A surface made of strands and loops, with aromatic and aliphatic side chains interspersed among amides and acids, poses a mixed chemical problem: a binder has to cover the nonpolar parts without leaving buried polar groups unpartnered. Here that surface belonged to elongation factor P from Alphaproteobacteria, and the binder was a helical minibinder of 68 residues. All the structures and binding effects described below were computed, not measured.

Target sequence: MKVMGNAIRPGMVIQYKDKLVLVTNIALRTPGNLRAFNQVEMQDVVTGVKYNDRFASTDTVERVRLDQTNYQYLYEEGDNLVFMNSENYEQVHIAKSMLGEQVDFLEPNMTVEIESYEGRPLGVTMPEYATLEIAETEPTVKGQTASGSFKPATLSNGVRVMIPPYLAQGERIVVRIADREYIERSKD

Starting binder: SPRETAREIADLLRRPPSLSREEADREFEAQLRRLEEEIDGGGAEAKAYRAMYQFLRARYERFRRRRQ

Co-folded model of the target and the binder:
Amino acid sequence: MKVMGNAIRPGMVIQYKDKLVLVTNIALRTPGNLRAFNQVEMQDVVTGVKYNDRFASTDTVERVRLDQTNYQYLYEEGDNLVFMNSENYEQVHIAKSMLGEQVDFLEPNMTVEIESYEGRPLGVTMPEYATLEIAETEPTVKGQTASGSFKPATLSNGVRVMIPPYLAQGERIVVRIADREYIERSKD
Amino acid sequence: SPRETAREIADLLRRPPSLSREEADREFEAQLRRLEEEIDGGGAEAKAYRAMYQFLRARYERFRRRRQ
């Protein structure tokens, strides 16, 4: 869908020099006797690379809507991960590199959201949190250790996190997947 | 393996056999039974596929009902 430069708003995805970019900020400039233009900040939706450029109010740009669809993780196949669409069962192959270290949180049947454009996968959104058991950590500290000295722990999936010193092996915790941060004890 | 059996069931859901309902049901049920047996056999990979088995079985039941 084409929009004019004066209709560009933060939150839109547009095509810019053969890239898909998310508009993050706009400043309208109205020089005295000159044509108005928009100073537009953008971020590549795949790489995160930032761009800044001008769009005349009468320029046309292509606004794009990305598809976001739920998939369930099936299995690993070489350097790829295979996901199945939850509704129509079509399978998509996603490179492990697209998930990076978040691959360690995948389990069969886990639901992820895959963003795509014209059938091309652009990104995978994992759940925000995972609940995992502490498989290994140092014994709890006698008496109390002030200042919340966090200690290393290894979770049931092999992921290493820093946890409060009062937690022990066998306890279940909630971790934020994106940065492997301890959030809280699991409520179970 | 549970991984390969789960893939086969997913493929059947994606492109169900065009033969008779009875033949399709036999194929689904054979693969679901195979996966269940592989999971019951234990092991780390088998445990990982338990939730997937429950999902696939539920979807087969839905598929079967629609083909009345």

In the starting model, binder helices 1 and 3 faced the target. Each round made substitutions in the best design so far, called the reference, and was judged against it.

## Round 1: F55D

Binder F55, on helix 3, lay against target Q72, M84 and N109. The predicted verdict on F55D was greatly reduced binding. No reliable bound arrangement emerged, but trading a large ring for a small carboxylate probably removed packing and put a charge where it was costly to bury.

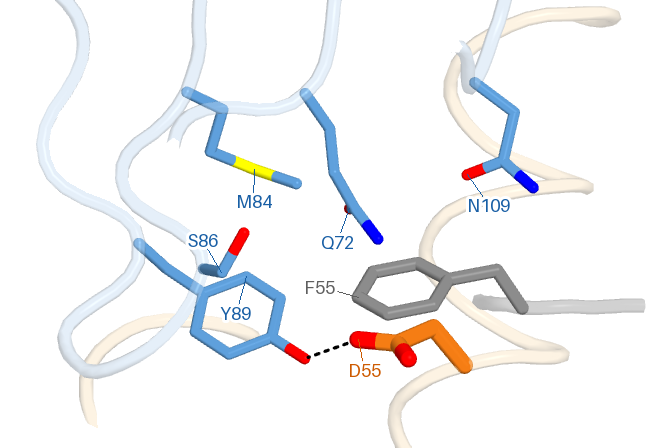
F55D, with the old side chain in gray, the new one in orange, and target Q72, M84, S86, Y89 and N109 in blue. Dashes in these pictures mark polar contacts in a single prediction; the discussion ignores those that don't recur across predictions.

## Round 2: R3Y+R7L+D11S+R14T

On binder helix 1, R3 and R7 rested on target Y75, with R3 also hydrogen-bonding to the target's E76 backbone. Binder D11 hydrogen-bonded to target Q91, and R14 met target Y89 and E90. With these four substitutions included, the binder was expected to fall far short of the reference. It could not be placed with confidence, and no single change could be blamed.

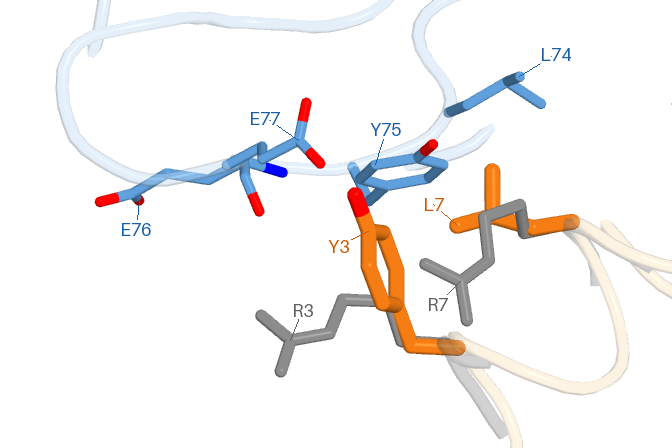
R3Y and R7L, overlaid on the reference pose, with target L74, Y75, E76 and E77.

## Round 3: L13I

Binder L13, on helix 1, touched target Y89. L13I was predicted to impair binding. The new contacts were uncertain. Isoleucine is as hydrophobic as leucine but branches closer to the backbone, a shape that may have fitted poorly here.

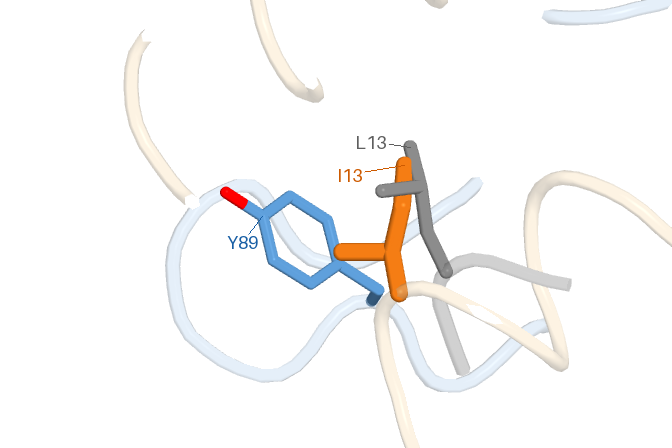
L13I beside target Y89.

## Round 4: R7W+D11L+A48L+Y49V

Binder R7 and D11 contacted target Y75 and Q91, respectively. On helix 3, A48 and Y49 leaned on target P108, and Y49 hydrogen-bonded to the target's L74 backbone. Predicted affinity after these substitutions was sharply reduced. The modelled complex was unreliable. Neither leucine nor valine could supply the old side-chain hydrogen bonds, one possible cause among several.

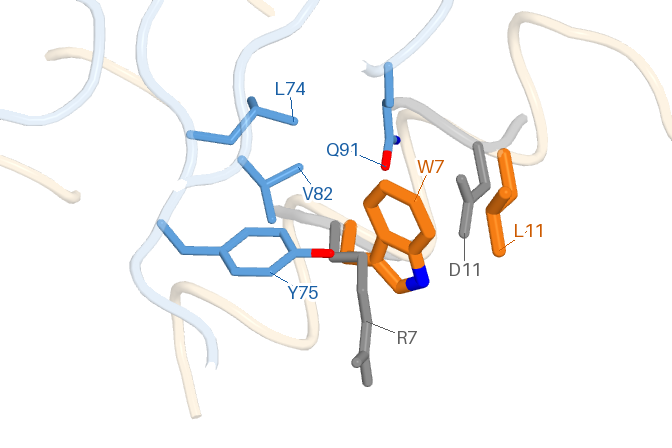
R7W and D11L, overlaid on the reference pose, with target L74, Y75, V82 and Q91.

## Round 5: R7K+D11Q+L13Y+F55L

Binder R7, D11 and L13 met target Y75, Q91 and Y89, respectively, while F55 covered target Q72, M84 and N109. Once all four were replaced, the modelled interaction weakened greatly. No convincing pose remained. Leucine may have underfilled the space left by the ring at position 55, though its effect was not isolated.

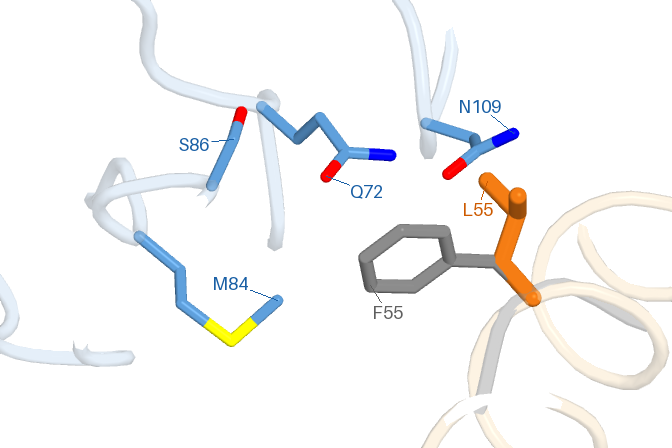
F55L, overlaid on the reference pose, with target Q72, M84, S86 and N109.

## Round 6: A48G

The methyl group of binder A48 sat against target P108. The verdict on A48G was a predicted improvement in binding, and this variant became the reference. G48 only grazed the proline, while binder R59 gained a salt bridge to target E87. Glycine usually destabilizes a helix, but removing the methyl may have let helix 3 settle more favorably on the target.

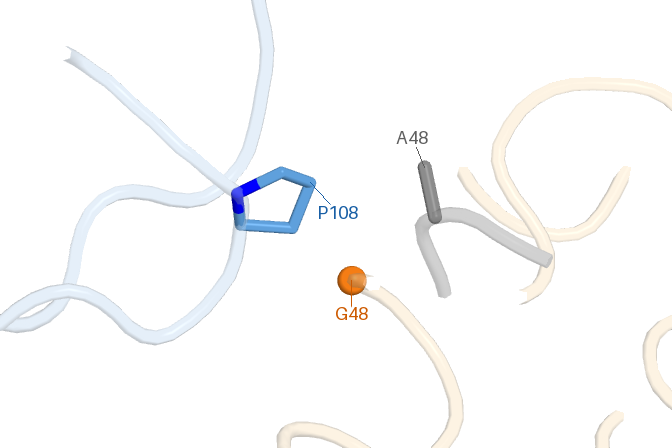
A48G beside target P108.

## Round 7: D25E

Binder D25, on helix 2, had no lasting contact with the target. As long as it carried D25E, the binder was predicted to underperform the reference. Its placement became uncertain, and the contacts offered no explanation.

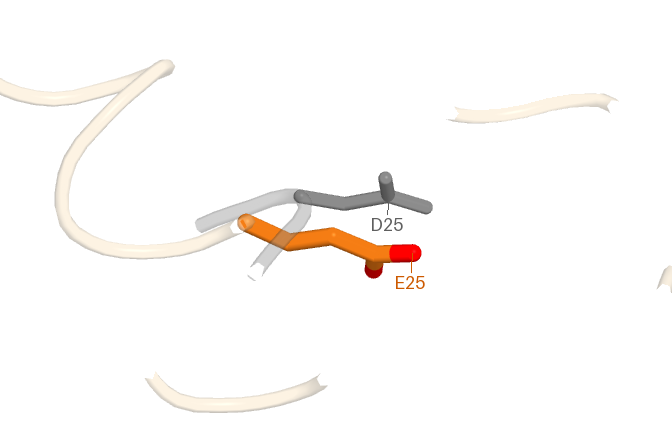
D25E, with no target residue near enough to draw.

## Round 8: R3E

Binder R3 rested on target Y75. R3E was expected to impair binding severely. There was no dependable pose to inspect, but reversing the charge near the target's acidic E76 and E77 plausibly created repulsion.

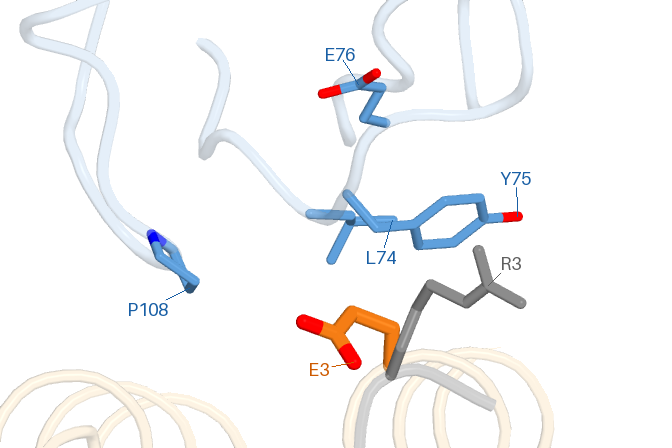
R3E, overlaid on the reference pose, with target L74, Y75, E76 and P108.

## Round 9: R3Q+L13V+A51L+F55M

Binder R3 and L13 touched target Y75 and Y89, respectively. On helix 3, A51 met target N109 through packing and a backbone hydrogen bond, and F55 covered target Q72, M84 and N109. Computed affinity after these substitutions was much lower. The binding geometry was unresolved, so lost charge, crowding at position 51 and the missing ring all remained possible causes.

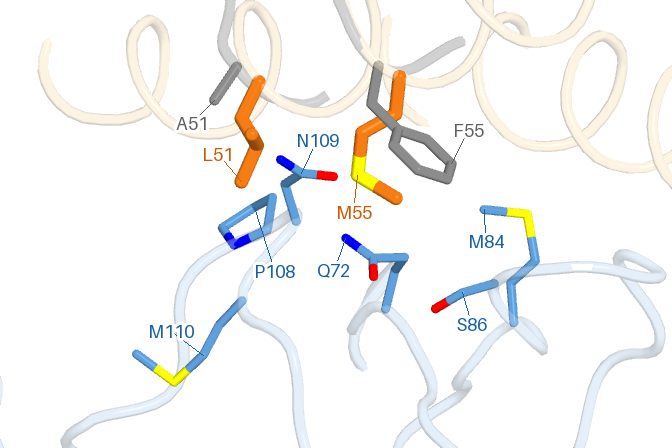
F55M and A51L, overlaid on the reference pose, with target Q72, M84, S86, P108, N109 and M110.

## Round 10: R62W

Binder R62, on helix 3, formed a salt bridge with target E87. Once R62W was introduced, the predicted interaction weakened. The new contacts could not be assigned, but a bulky, neutral ring probably suited this acidic loop less well than a flexible cation.

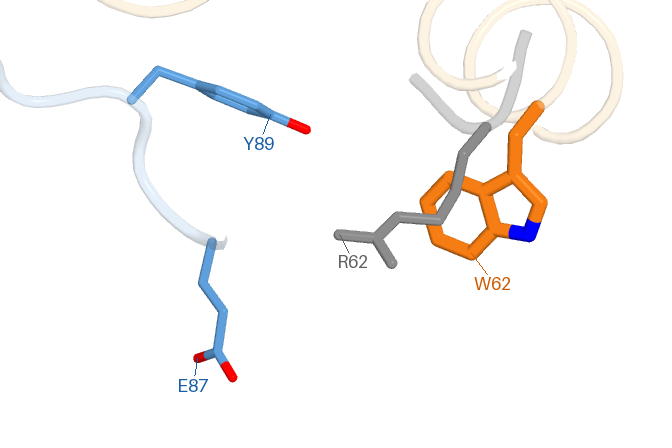
R62W beside target E87 and Y89.

## Round 11: R14K

Binder R14 lay against target Y89 and E90, forming a salt bridge with the latter. The predicted verdict on R14K was reduced binding. Lysine kept those contacts, yet binder R59 and R62 lost their salt bridges to target E87. Even a swap that preserved charge may thus have shifted the fit elsewhere.

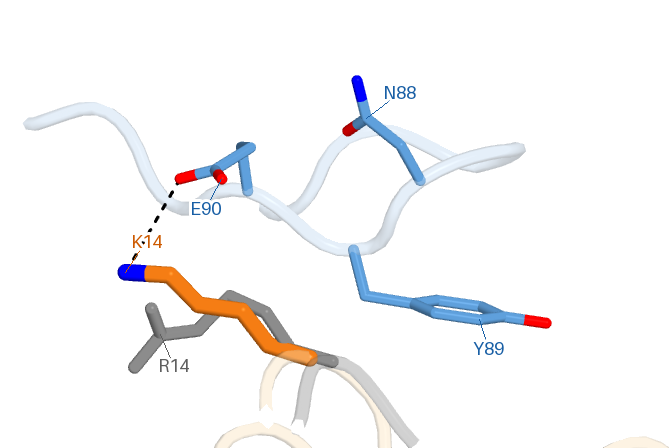
R14K beside target N88, Y89 and E90.

## Round 12: F55H

Binder F55 still covered target Q72, M84 and N109. With F55H included, the binder was expected to trail the reference by a wide margin. No trustworthy pose resulted. Histidine is aromatic but smaller and more polar, so, taken with F55D, this suggested a need for nonpolar bulk.

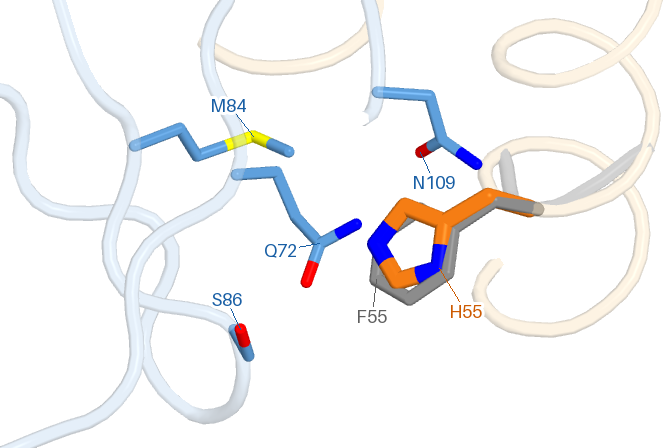
F55H, overlaid on the reference pose, with target Q72, M84, S86 and N109.

## Round 13: R3G+L13E+F55I+R59Y

Binder R3 met target Y75, L13 met target Y89, and F55 covered the patch around target M84. On helix 3, R59 engaged the target's S86 backbone, E87 and Y89. Together, the substitutions were predicted to impair binding greatly. The binder had no well-defined position, and the effects of altered packing and charge could not be separated.

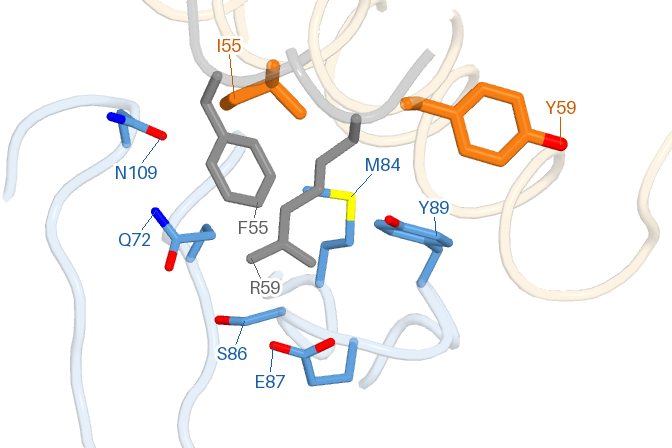
F55I and R59Y, overlaid on the reference pose, with target Q72, M84, S86, E87, Y89 and N109.

## Round 14: R3D

Binder R3 lay on the ring of target Y75. Predicted affinity after R3D was greatly reduced. Although the pose was uncertain, acids of both lengths had now fared badly, pointing to charge as the likelier problem.

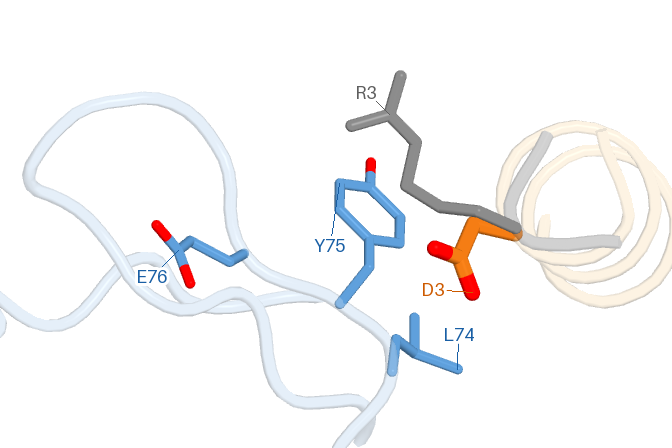
R3D, overlaid on the reference pose, with target L74, Y75 and E76.

## Round 15: P16A

Binder P16, on helix 1, made no persistent target contact. Once P16A was introduced, the modelled interaction strengthened greatly, and the substitution joined A48G in the reference. Alanine made no steady contact either, and binder R59 and R62 lost their salt bridges to target E87, so the contacts did not explain the gain. Replacing proline may have relieved a backbone constraint.

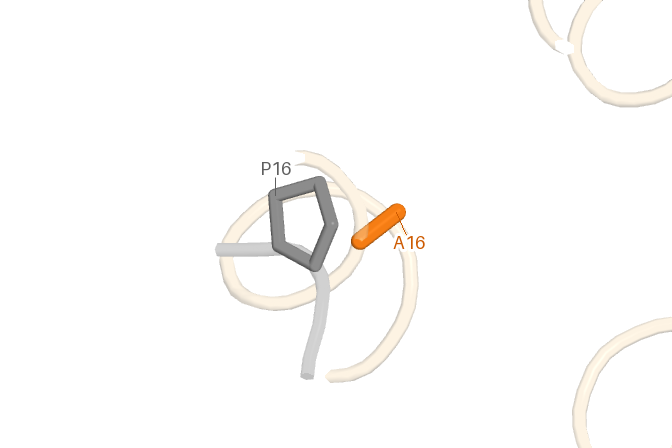
P16A, with the earlier binder overlaid on the new pose and no target residue near enough to draw.

## Round 16: K47R

Binder K47, on helix 3, brushed target L74 and P108. The computed verdict on K47R was essentially unchanged binding, and it was not kept. R47 had no stable target contact, while binder R59 and R62 regained their bridges to target E87, and R62 hydrogen-bonded to target Y89. Those bridges therefore seemed a poor guide to the outcome.

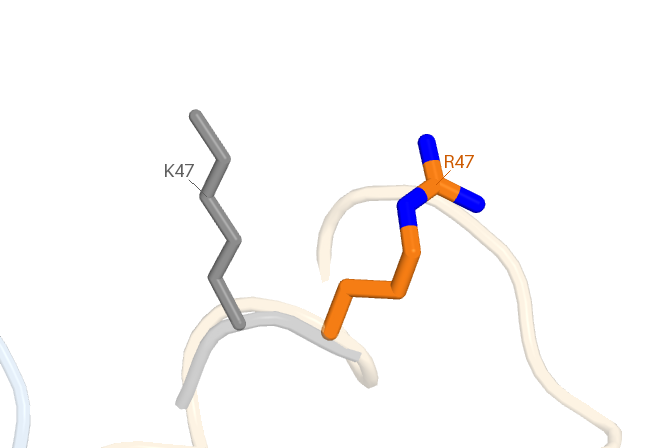
K47R, with the earlier binder overlaid on the new pose and no target residue near enough to draw.

## Round 17: R59E

Binder R59 now hydrogen-bonded to target Q72 and the target's S86 backbone. As long as R59E was present, the binder was predicted to underperform the reference. Glutamate lost both bonds and merely skimmed target Y89, probably because it is shorter and cannot donate hydrogen bonds as arginine does.

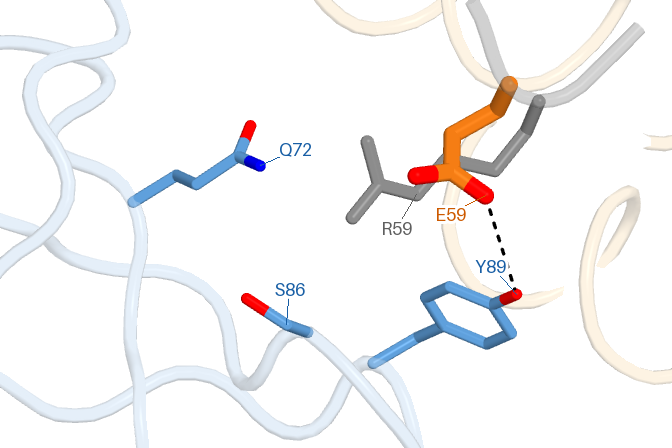
R59E beside target Q72, S86 and Y89.

## Round 18: P2L+L13G+E45D+Q54L

On binder helix 1, P2 touched target Y75 and L13 touched target Y89. On helix 3, E45 had no steady target partner and Q54 grazed target P108 and N109. The combination was predicted to improve binding, and it became the reference.

L2 stayed on target Y75, G13 scarcely reached target Y89, D45 remained unengaged, and L54 settled against target N109. Binder R14 gained a hydrogen bond to the target's Y89 backbone, while binder M52 and F55 added packing with target Y75 and N85, respectively. A closer overall fit was plausible, but no substitution could be credited alone.

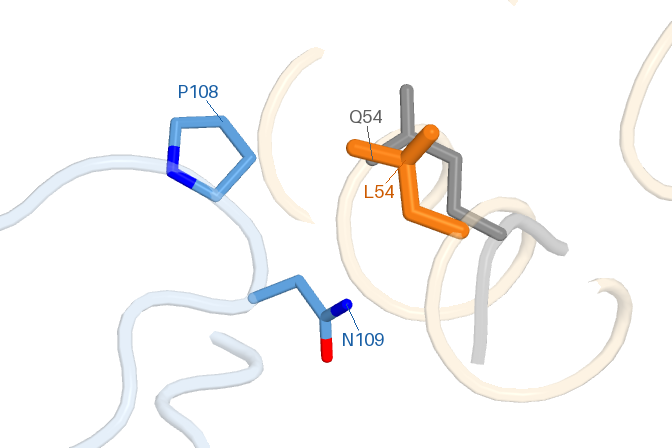
Q54L beside target P108 and N109.

## The resulting design

The best design carried P2L+L13G+P16A+E45D+A48G+Q54L. It had a confidently modelled interface and was predicted to bind far better than the starting binder.

Final binder: SLRETAREIADLGRRAPSLSREEADREFEAQLRRLEEEIDGGGADAKGYRAMYLFLRARYERFRRRRQ

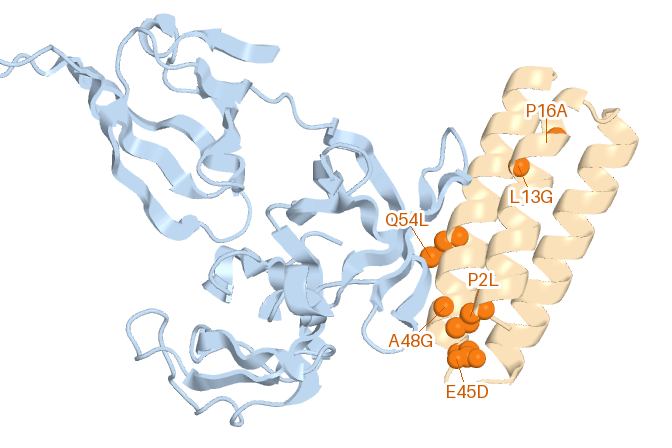
The final complex, with the target in pale blue, the binder in pale orange, and side chains that differ from the start as orange spheres.

The predictions favored a nonpolar center on binder helix 3. Phenylalanine at 55 lay across target Q72, L74, M84, N85, S86 and Y89. Beside it, small A51 met target L74 and P108, M52 covered target L74 and Y75, and L54 met target N109. From helix 1, L2 also rested on target Y75.

Around that center, the models favored arginines: R3 paired with target E77, R14 and R59 hydrogen-bonded to the target backbone at Y89 and S86, and R62 paired with target E87. They also preferred glycine to alanine at binder position 48 and alanine to proline at 16, although neither supplied much direct contact. The predictions argued against acids at binder positions 3 and 59, polar replacements at 55, tryptophan at 62, and even the conservative L13I, R14K and D25E.